Designing a minibinder against a ketosteroid isomerase-like protein

Target, a ketosteroid isomerase-like protein from Pseudoteredinibacter: MTDVLIQTRLQLLKDFAQAWNDHDIDALMACMAEGCRFDSSAGADVFGKRAEGVEAVKASYEAIFTVFPDAKWNEDSHFVAGDRGVSEWRFTGTKADGSSVNLMGCDLFVFEGDKILVKDSYRKNPA

Starting binder: SEALRAIDKAHALLKNALENPSSNEETIKVFKFAMDVIKKYRGSKDPEVKKRLAKATDVDALLK

Backbone model:
């Protein structure tokens, strides 16, 4: 793995996090590979809820912005190891009843070239 | 009322989609329907609509 590709992928994760914080759906989807997959932290399957392909992934991302108009991924930190990557963050948002969400989480990534092929999300489940 | 029925339907569909295996096509349809309902009623001043919408959009189902 060349140093250039590793640095490109690290910058990709930083740009992706910025797009999440900007609520910029077009910038988010520009980071995703054709044939991408998103496994959300919620759902009944061992992998959560799986969205496959750009249309399903986009709908899933848009749902997050719709539910949390003020969503932020704070103190994001990233690393890359070959074709894999990790982002760590603290998610904050306001529920519709006015109460706050504030919890740590992470994403595990699989890259394809200079794009994200898989985003696999995990977060703490507050009691 | 029509608002409360739409919100309850969106809630049930979202919950079912997250609790059960479903096709990509069904997932897309459910999320788009739910987003439309949320957007339509998020500015309502009716206390019962606000309460039902808050229940239907509980983030644990989307981000858990």
């Amino acid at each position: 793995m060349t140093d250039v590709l590793i640095q490109t992928r690290l910058q990709l994760l930083k740009d992706f996090a910025q797009a999440w914080n900007d609520h910029d759906i077009d910038a988010l989807m520009a980071c995703m590979a054709e044939g991408c997959r998103f496994d959300s932290s919620a759902g009944a399957d061992v992998f959560g809820k799986r969205a496959e392909g750009v249309e399903a992934v986009k709908a899933s991302y848009e749902a997050i912005f719709t539910v949390f108009p003020d969503a932020k991924w704070n103190e994001d930190s990233h690393f890359v190891a070959g074709d894999r990557g990790v982002s760590e963050w603290r998610f904050t948002g306001t529920k519709a009843d006015g109460s706050s969400v504030n919890l740590m989480g992470c994403d595990l990534f699989v890259f394809e070239g200079d794009k994200i092929l898989v985003k696999d999300s995990y977060r703490k489940n507050p009691a | 009322s029509e608002a409360l029925r739409a919100i309850d339907k969106a809630h049930a569909l979202l919950k079912n989609a997250l609790e059960n295996p479903s096709s990509n096509e069904e997932t897309i349809k459910v999320f788009k329907f739910a987003m439309d309902v949320i957007k339509k009623y998020r500015g309502s001043k009716d206390p019962e609509v606000k309460k039902r919408l808050a229940k239907a959009t509980d983030v644990d189902a989307l981000l858990k």

All structures and outcomes here are computed predictions, with no experimental check.

1. In binder helix 3, Val59 has no steady target contact and Leu63 grazes target Ala42 and Ile64: what does V59Y+L63D do? Result: The mutant is level by the score, so the starting binder remains the parent, the best design so far. No reliable bound structure emerges to explain this.

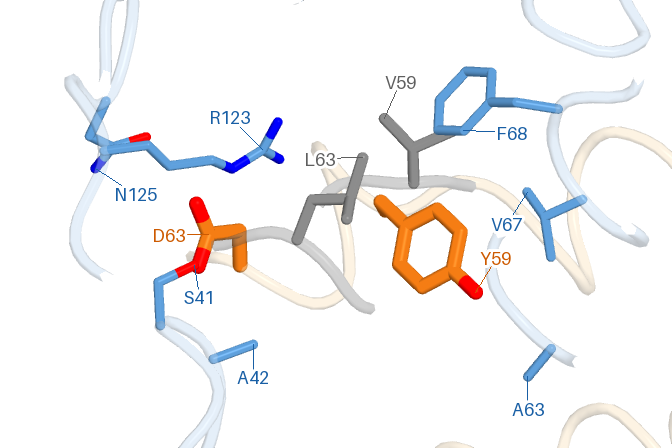
V59Y+L63D overlaid on the parent's pose near target Ala42, Val67 and Arg123, with old side chains gray, new ones orange and target residues blue. Each close-up shows one of several predicted models, with close polar atoms joined by dashes; the text follows the consensus of the predictions, so the two can differ.

2. What about K32G+T57V, where Lys32 in helix 2 forms a salt bridge with target Glu55, and Thr57 in helix 3 rests on target Val67? Result: The pair is predicted to be damaging and is dropped. Its pose is uncertain, but glycine cannot keep the bridge and may loosen the helix.

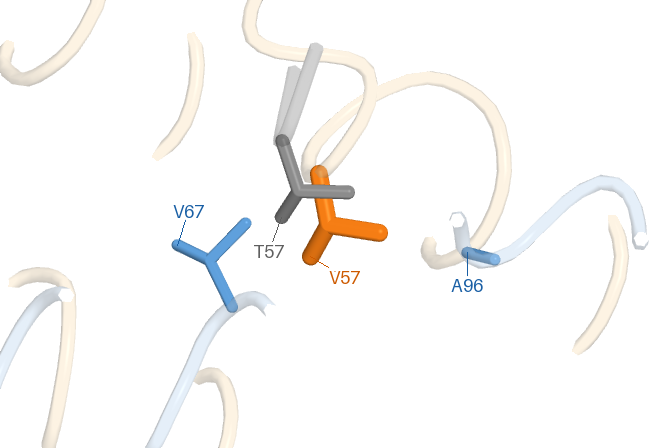
T57V beside target Val67 and Ala96.

3. How does V59Y+D60E fare, given that Val59 lacks a steady partner and its neighbour Asp60 only brushes target Arg123? Result: It is predicted to be tolerated, and the parent stays. Tyr59 reaches target Val67, while Glu60 makes no lasting contact, with no evident net benefit.

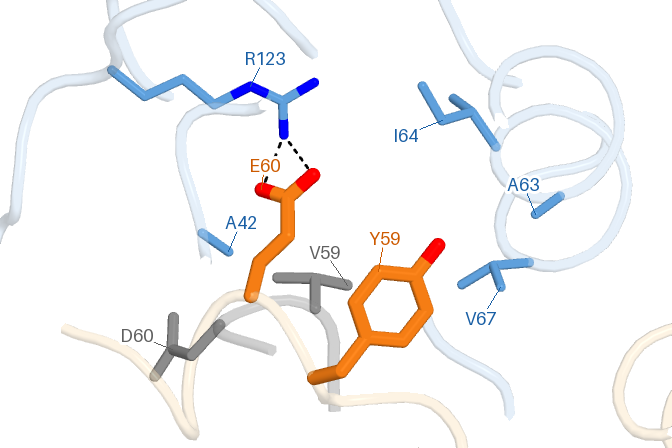
V59Y+D60E near target Val67 and Arg123, with the parent overlaid on the new pose.

4. Phe31 in helix 2 lies against target Ser60: what follows from F31A? Result: The mutant is predicted to bind more weakly, so Phe31 stays. It cannot be placed with confidence; the ring probably fills space that a methyl group cannot.

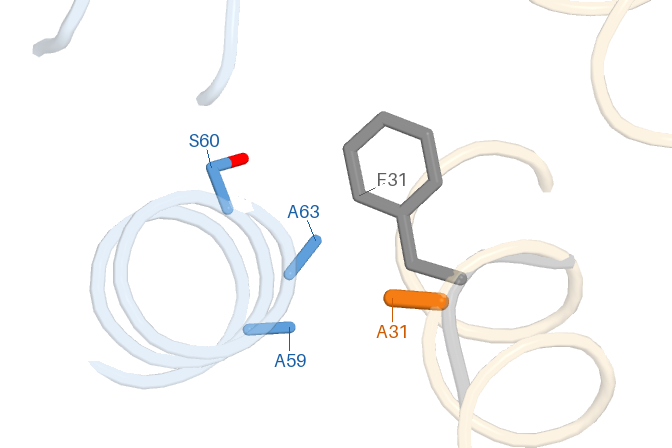
F31A overlaid on the parent's pose near target Ala59, Ser60 and Ala63.

5. What happens with P21N+M35W, when loop residue Pro21 skims target Asp45 and Met35 in helix 2 contacts target Glu62, Ala63 and Thr66? Result: Inferior by the score, the mutant is set aside. It has no dependable pose. Tryptophan may be too bulky for methionine's place, though either change could be responsible.

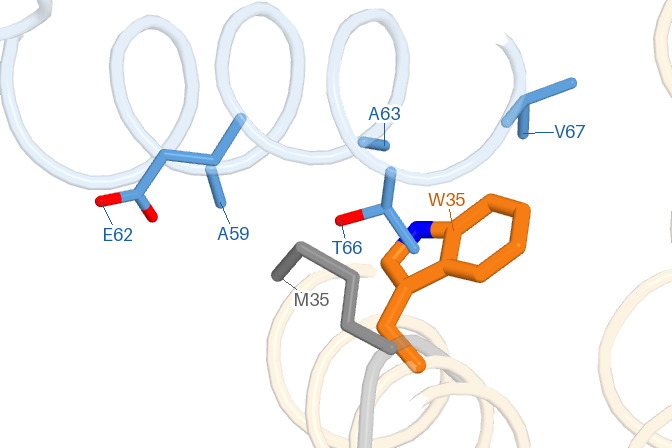
M35W among target Glu62, Ala63 and Thr66.

6. And P21V+K64I, which replaces that proline and the terminal Lys64, whose backbone hydrogen-bonds to target Ser41? Result: This mutant is predicted to bind more tightly and becomes the parent. Binder Ile64 bonds to Ser41 through its backbone and nestles against target Ile64, Trp89 and Phe91. Val21 only grazes target Ala44 and Asp45, and binder Leu18 leaves target Lys49. Hydrophobic burial at the terminus is a plausible cause, although the changes are not separated.

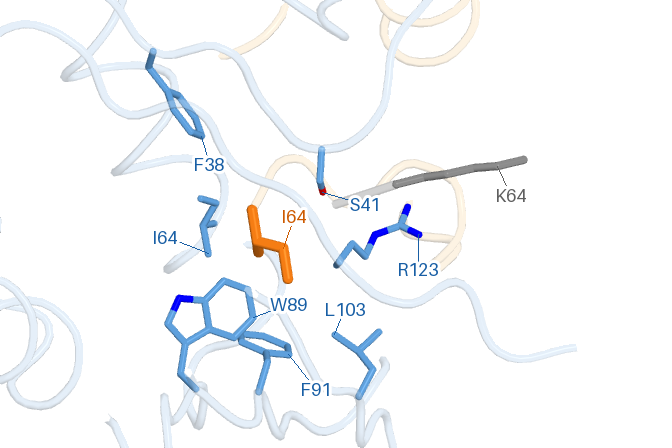
K64I near target Ser41, Ile64, Trp89 and Phe91, with the previous parent overlaid on the new pose.

7. Binder Leu63 now sits against target Ser40 and Ala42: what does L63Q bring? Result: The change is predicted to be damaging, and leucine stays. Gln63 instead contacts and hydrogen-bonds to target Arg123, which apparently does not repay the lost packing.

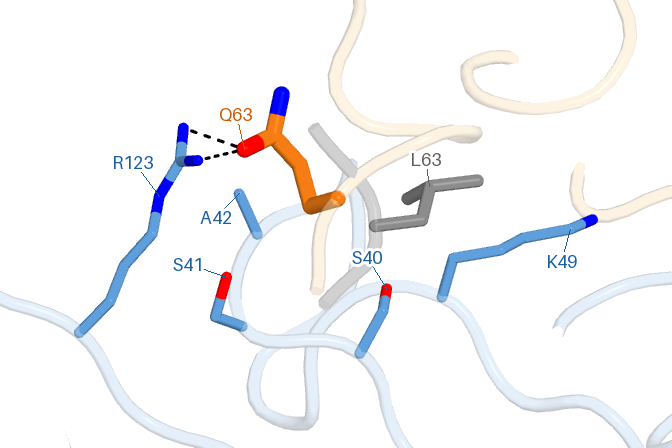
L63Q near target Ser40, Ala42 and Arg123.

8. What comes of V21K, at the loop position that lightly touches target Ala44 and Asp45? Result: It is superior by the score and is carried forward. Lys21 lies against Asp45 and forms a salt bridge with it, so complementary charge is the likely reason.

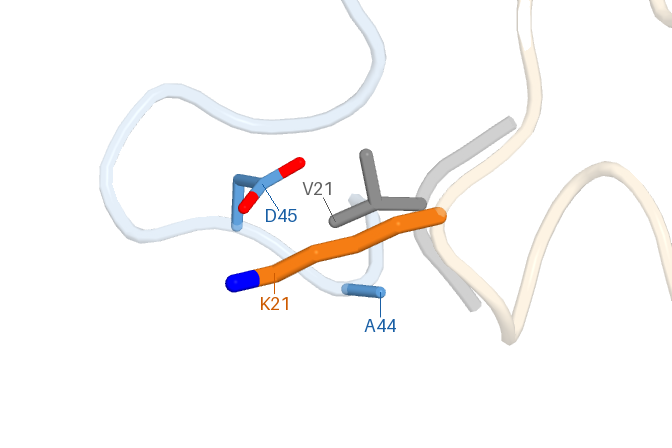
V21K beside target Ala44 and Asp45.

9. Asp60 in helix 3 still just brushes target Arg123: how does D60F compare? Result: Tighter binding is predicted, making this the parent. Phe60 covers target Ala63 and Val67, a nonpolar patch that probably suits a ring better than a carboxylate. Binder Leu18, Leu62 and Leu63 gain contacts, while Ser22 and Ala54 lose some.

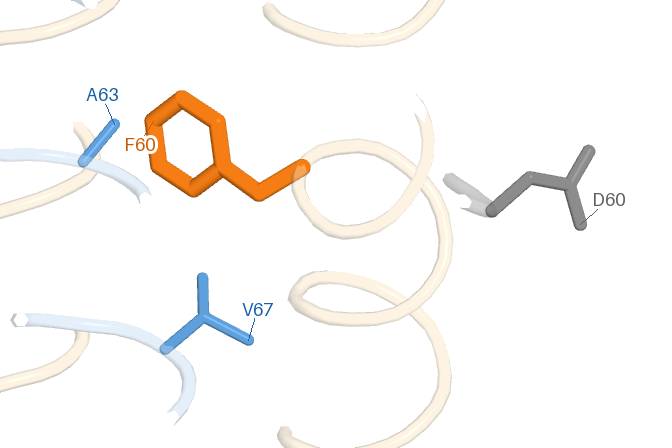
D60F beside target Ala63 and Val67, with the previous parent overlaid on the new pose.

10. What of R42L+F60W, which alters that ring along with Arg42, a helix 2 residue hydrogen-bonded to the backbone of target Thr66? Result: The mutant is far inferior by the score and is discarded. Leu42 touches target Pro69 but loses the hydrogen bond, and Trp60 still covers Ala63 and Val67. The missing bond, the larger ring or both may be at fault.

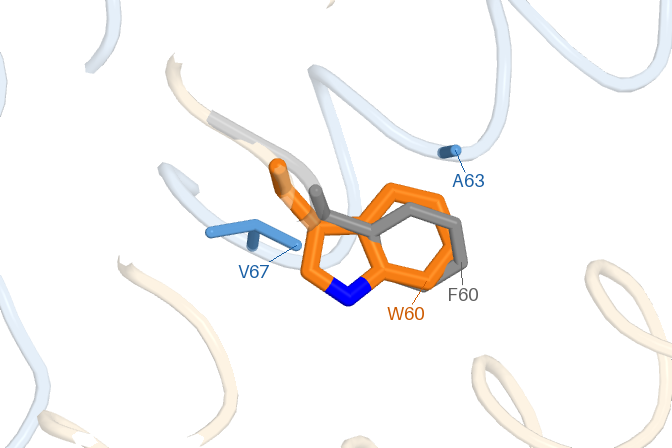
F60W beside target Ala63 and Val67.

11. Ala17 in helix 1 bonds through its backbone to target Lys49, and Lys50 in helix 3 skims target Ala96 and Asp97: what does A17H+K50R do? Result: Binding is predicted to weaken, and the parent stands. His17 keeps the bond and leans on Lys49, while Arg50 contacts Ala96 and Asp97 and bonds to the Ala96 backbone. Binder Asn20 and Ser22 gain bonds to Lys49 as Leu18 and Thr27 let go of it, a rearrangement that may cost more than it returns.

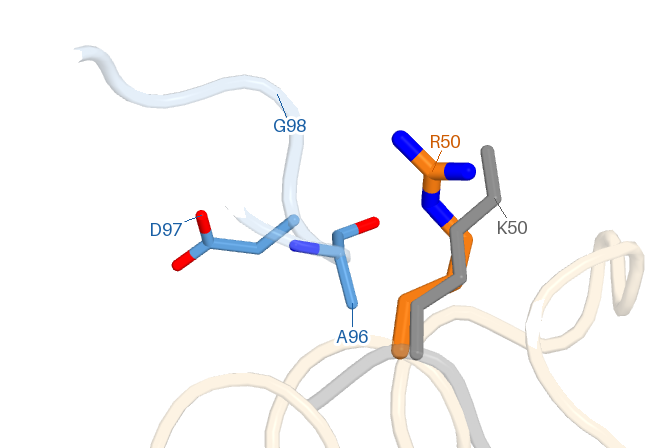
K50R near target Ala96, Asp97 and Gly98.

12. How about A17L+F60H, changing the same alanine by target Lys49 and the ring on target Ala63 and Val67? Result: The pair is predicted to be tolerated but is not adopted. Leu17 keeps the backbone bond and His60 covers the same patch, suggesting that another modest ring can serve. Contacts around Lys49 shift as in the previous mutant, so that shift alone is a poor explanation for the earlier loss.

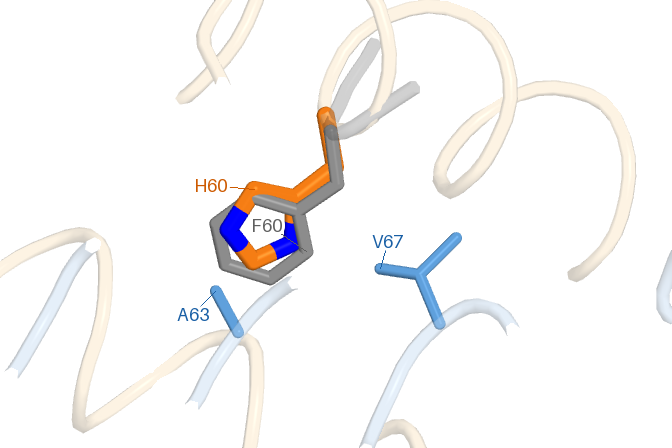
F60H beside target Ala63 and Val67.

13. What does K50A do alone, given binder Lys50's glancing contact with target Ala96 and Asp97? Result: It is inferior by the score, so lysine remains. Ala50 grazes the same residues, and binder Arg42 gains target Pro69. The contacts do not explain the loss, though longer-range attraction to Asp97 might.

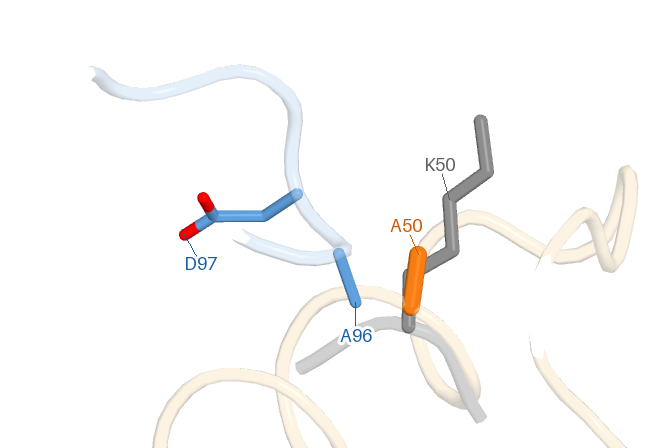
K50A beside target Ala96 and Asp97.

14. In helix 3, Ala54 touches target Asp97, while Leu62 rests on target Ala42 and bonds through its backbone to Ser41: where does A54E+L62K lead? Result: It is predicted to be advantageous, and both changes enter the parent. Glu54 contacts target Ala96 and Asp97, despite the latter's like charge, and Lys62 only skims target Ser40 to Ala42. Among other shifts, binder Ser22 bonds to target Lys49 in place of binder Thr27, and the Leu63 backbone bonds to target Ser40. These contacts offer no clear explanation.

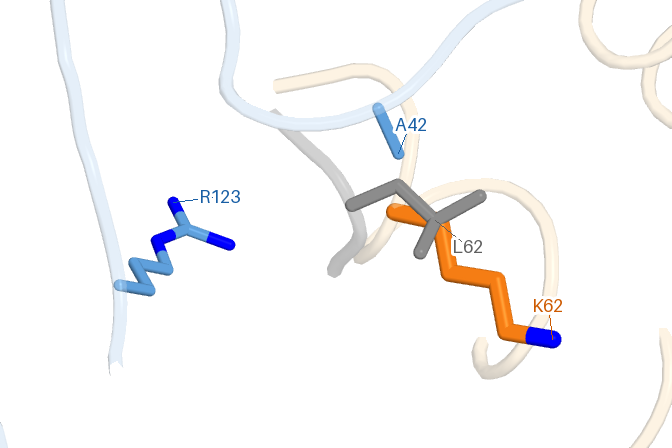
L62K near target Ala42 and Arg123.

15. What happens when E54W+A61D replaces that glutamate and binder Ala61, which touches target Phe68 and bonds through its backbone to Arg123? Result: The score is about unchanged, and the parent is retained. Trp54 bonds to the target Ala96 backbone, and Asp61 keeps Phe68 while forming a salt bridge with Arg123. Binder Ala17 and Ser22 lose their bonds to target Lys49, perhaps offsetting these gains.

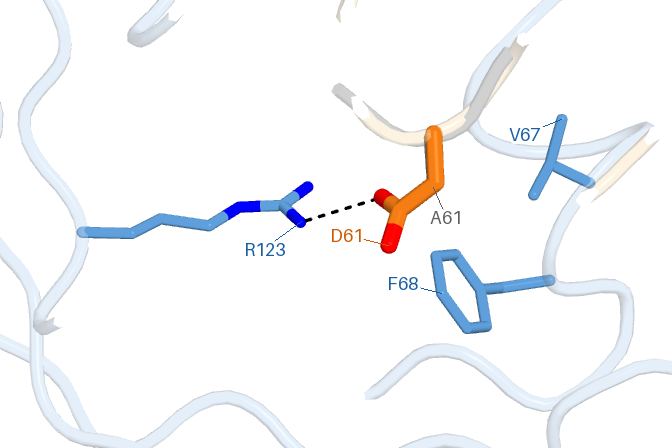
A61D near target Val67, Phe68 and Arg123.

16. Asn24 in helix 2 touches target Glu52 and bonds to its backbone, and Glu54 still adjoins target Asp97: how does N24D+E54S fare? Result: Predicted to bind more tightly, it becomes the parent. Asp24 keeps the bond and meets target Ala56, Ser54 hydrogen-bonds to Asp97, and binder Lys62 gains a backbone bond to target Ala42. Trading repulsion for a hydrogen bond plausibly helps, but neither change is tested alone.

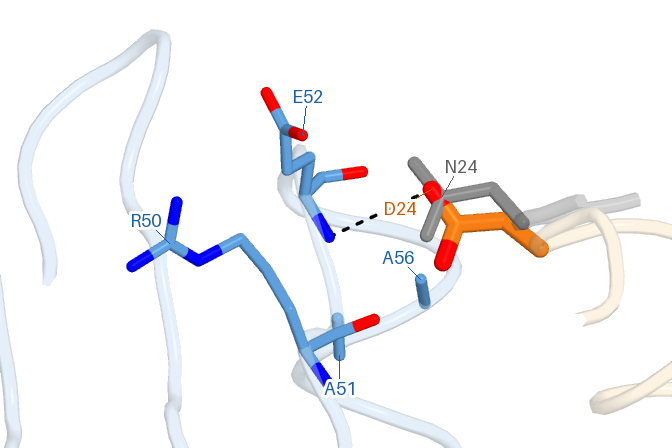
N24D near target Glu52 and Ala56.

17. What does K50L+L63A do, when binder Lys50 lies on target Asp97 and binder Leu63 contacts target Lys49 and bonds through its backbone to Ser40? Result: It is predicted to be severely damaging and is not kept. Leu50 only brushes target Ala96 and Asp97, while Ala63 exchanges leucine's contacts for target Ala42. Both changes may contribute, since single replacements at each position are also unfavourable.

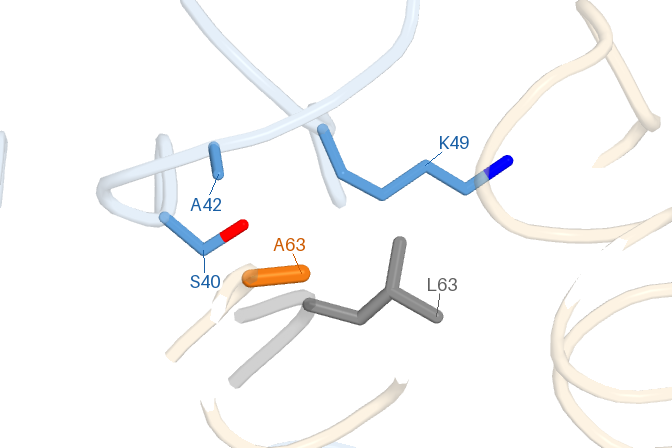
L63A near target Ser40, Ala42 and Lys49.

The best design is mutant 16, which carries P21K+N24D+A54S+D60F+L62K+K64I. It is far superior to the start by the score, and its interface is predicted with confidence.

Final binder: SEALRAIDKAHALLKNALENKSSDEETIKVFKFAMDVIKKYRGSKDPEVKKRLSKATDVFAKLI

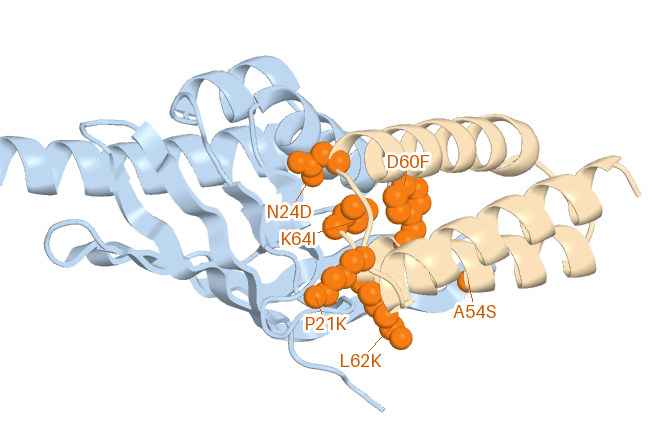
The final complex, with the target pale blue, the binder pale orange and side chains that differ from the start as orange spheres.

What, then, does this target want? The predictions favor nonpolar side chains against the target helix spanning Glu55 to Val67, supplied by binder Ile28, Phe31, Met35, Phe60 and Ile64. Single changes support the rings at 31 and 60, whereas isoleucine at 64 is supported only as part of a pair. Leucine is preferred at binder position 63, where the end of helix 3 makes backbone hydrogen bonds to target Ser40, Ala42 and Arg123.

Around this core, the predictions favor matched polar partners: binder Lys21 for target Asp45, binder Lys50 and perhaps Ser54 for target Asp97, and possibly binder Arg42 for the backbone of target Thr66. They argue against alanine at 31 or 50 and glutamine at 63. Less certainly, because these come paired with other changes, they also discourage glycine at 32, tryptophan at 35 or 60, leucine at 42 and alanine at 63.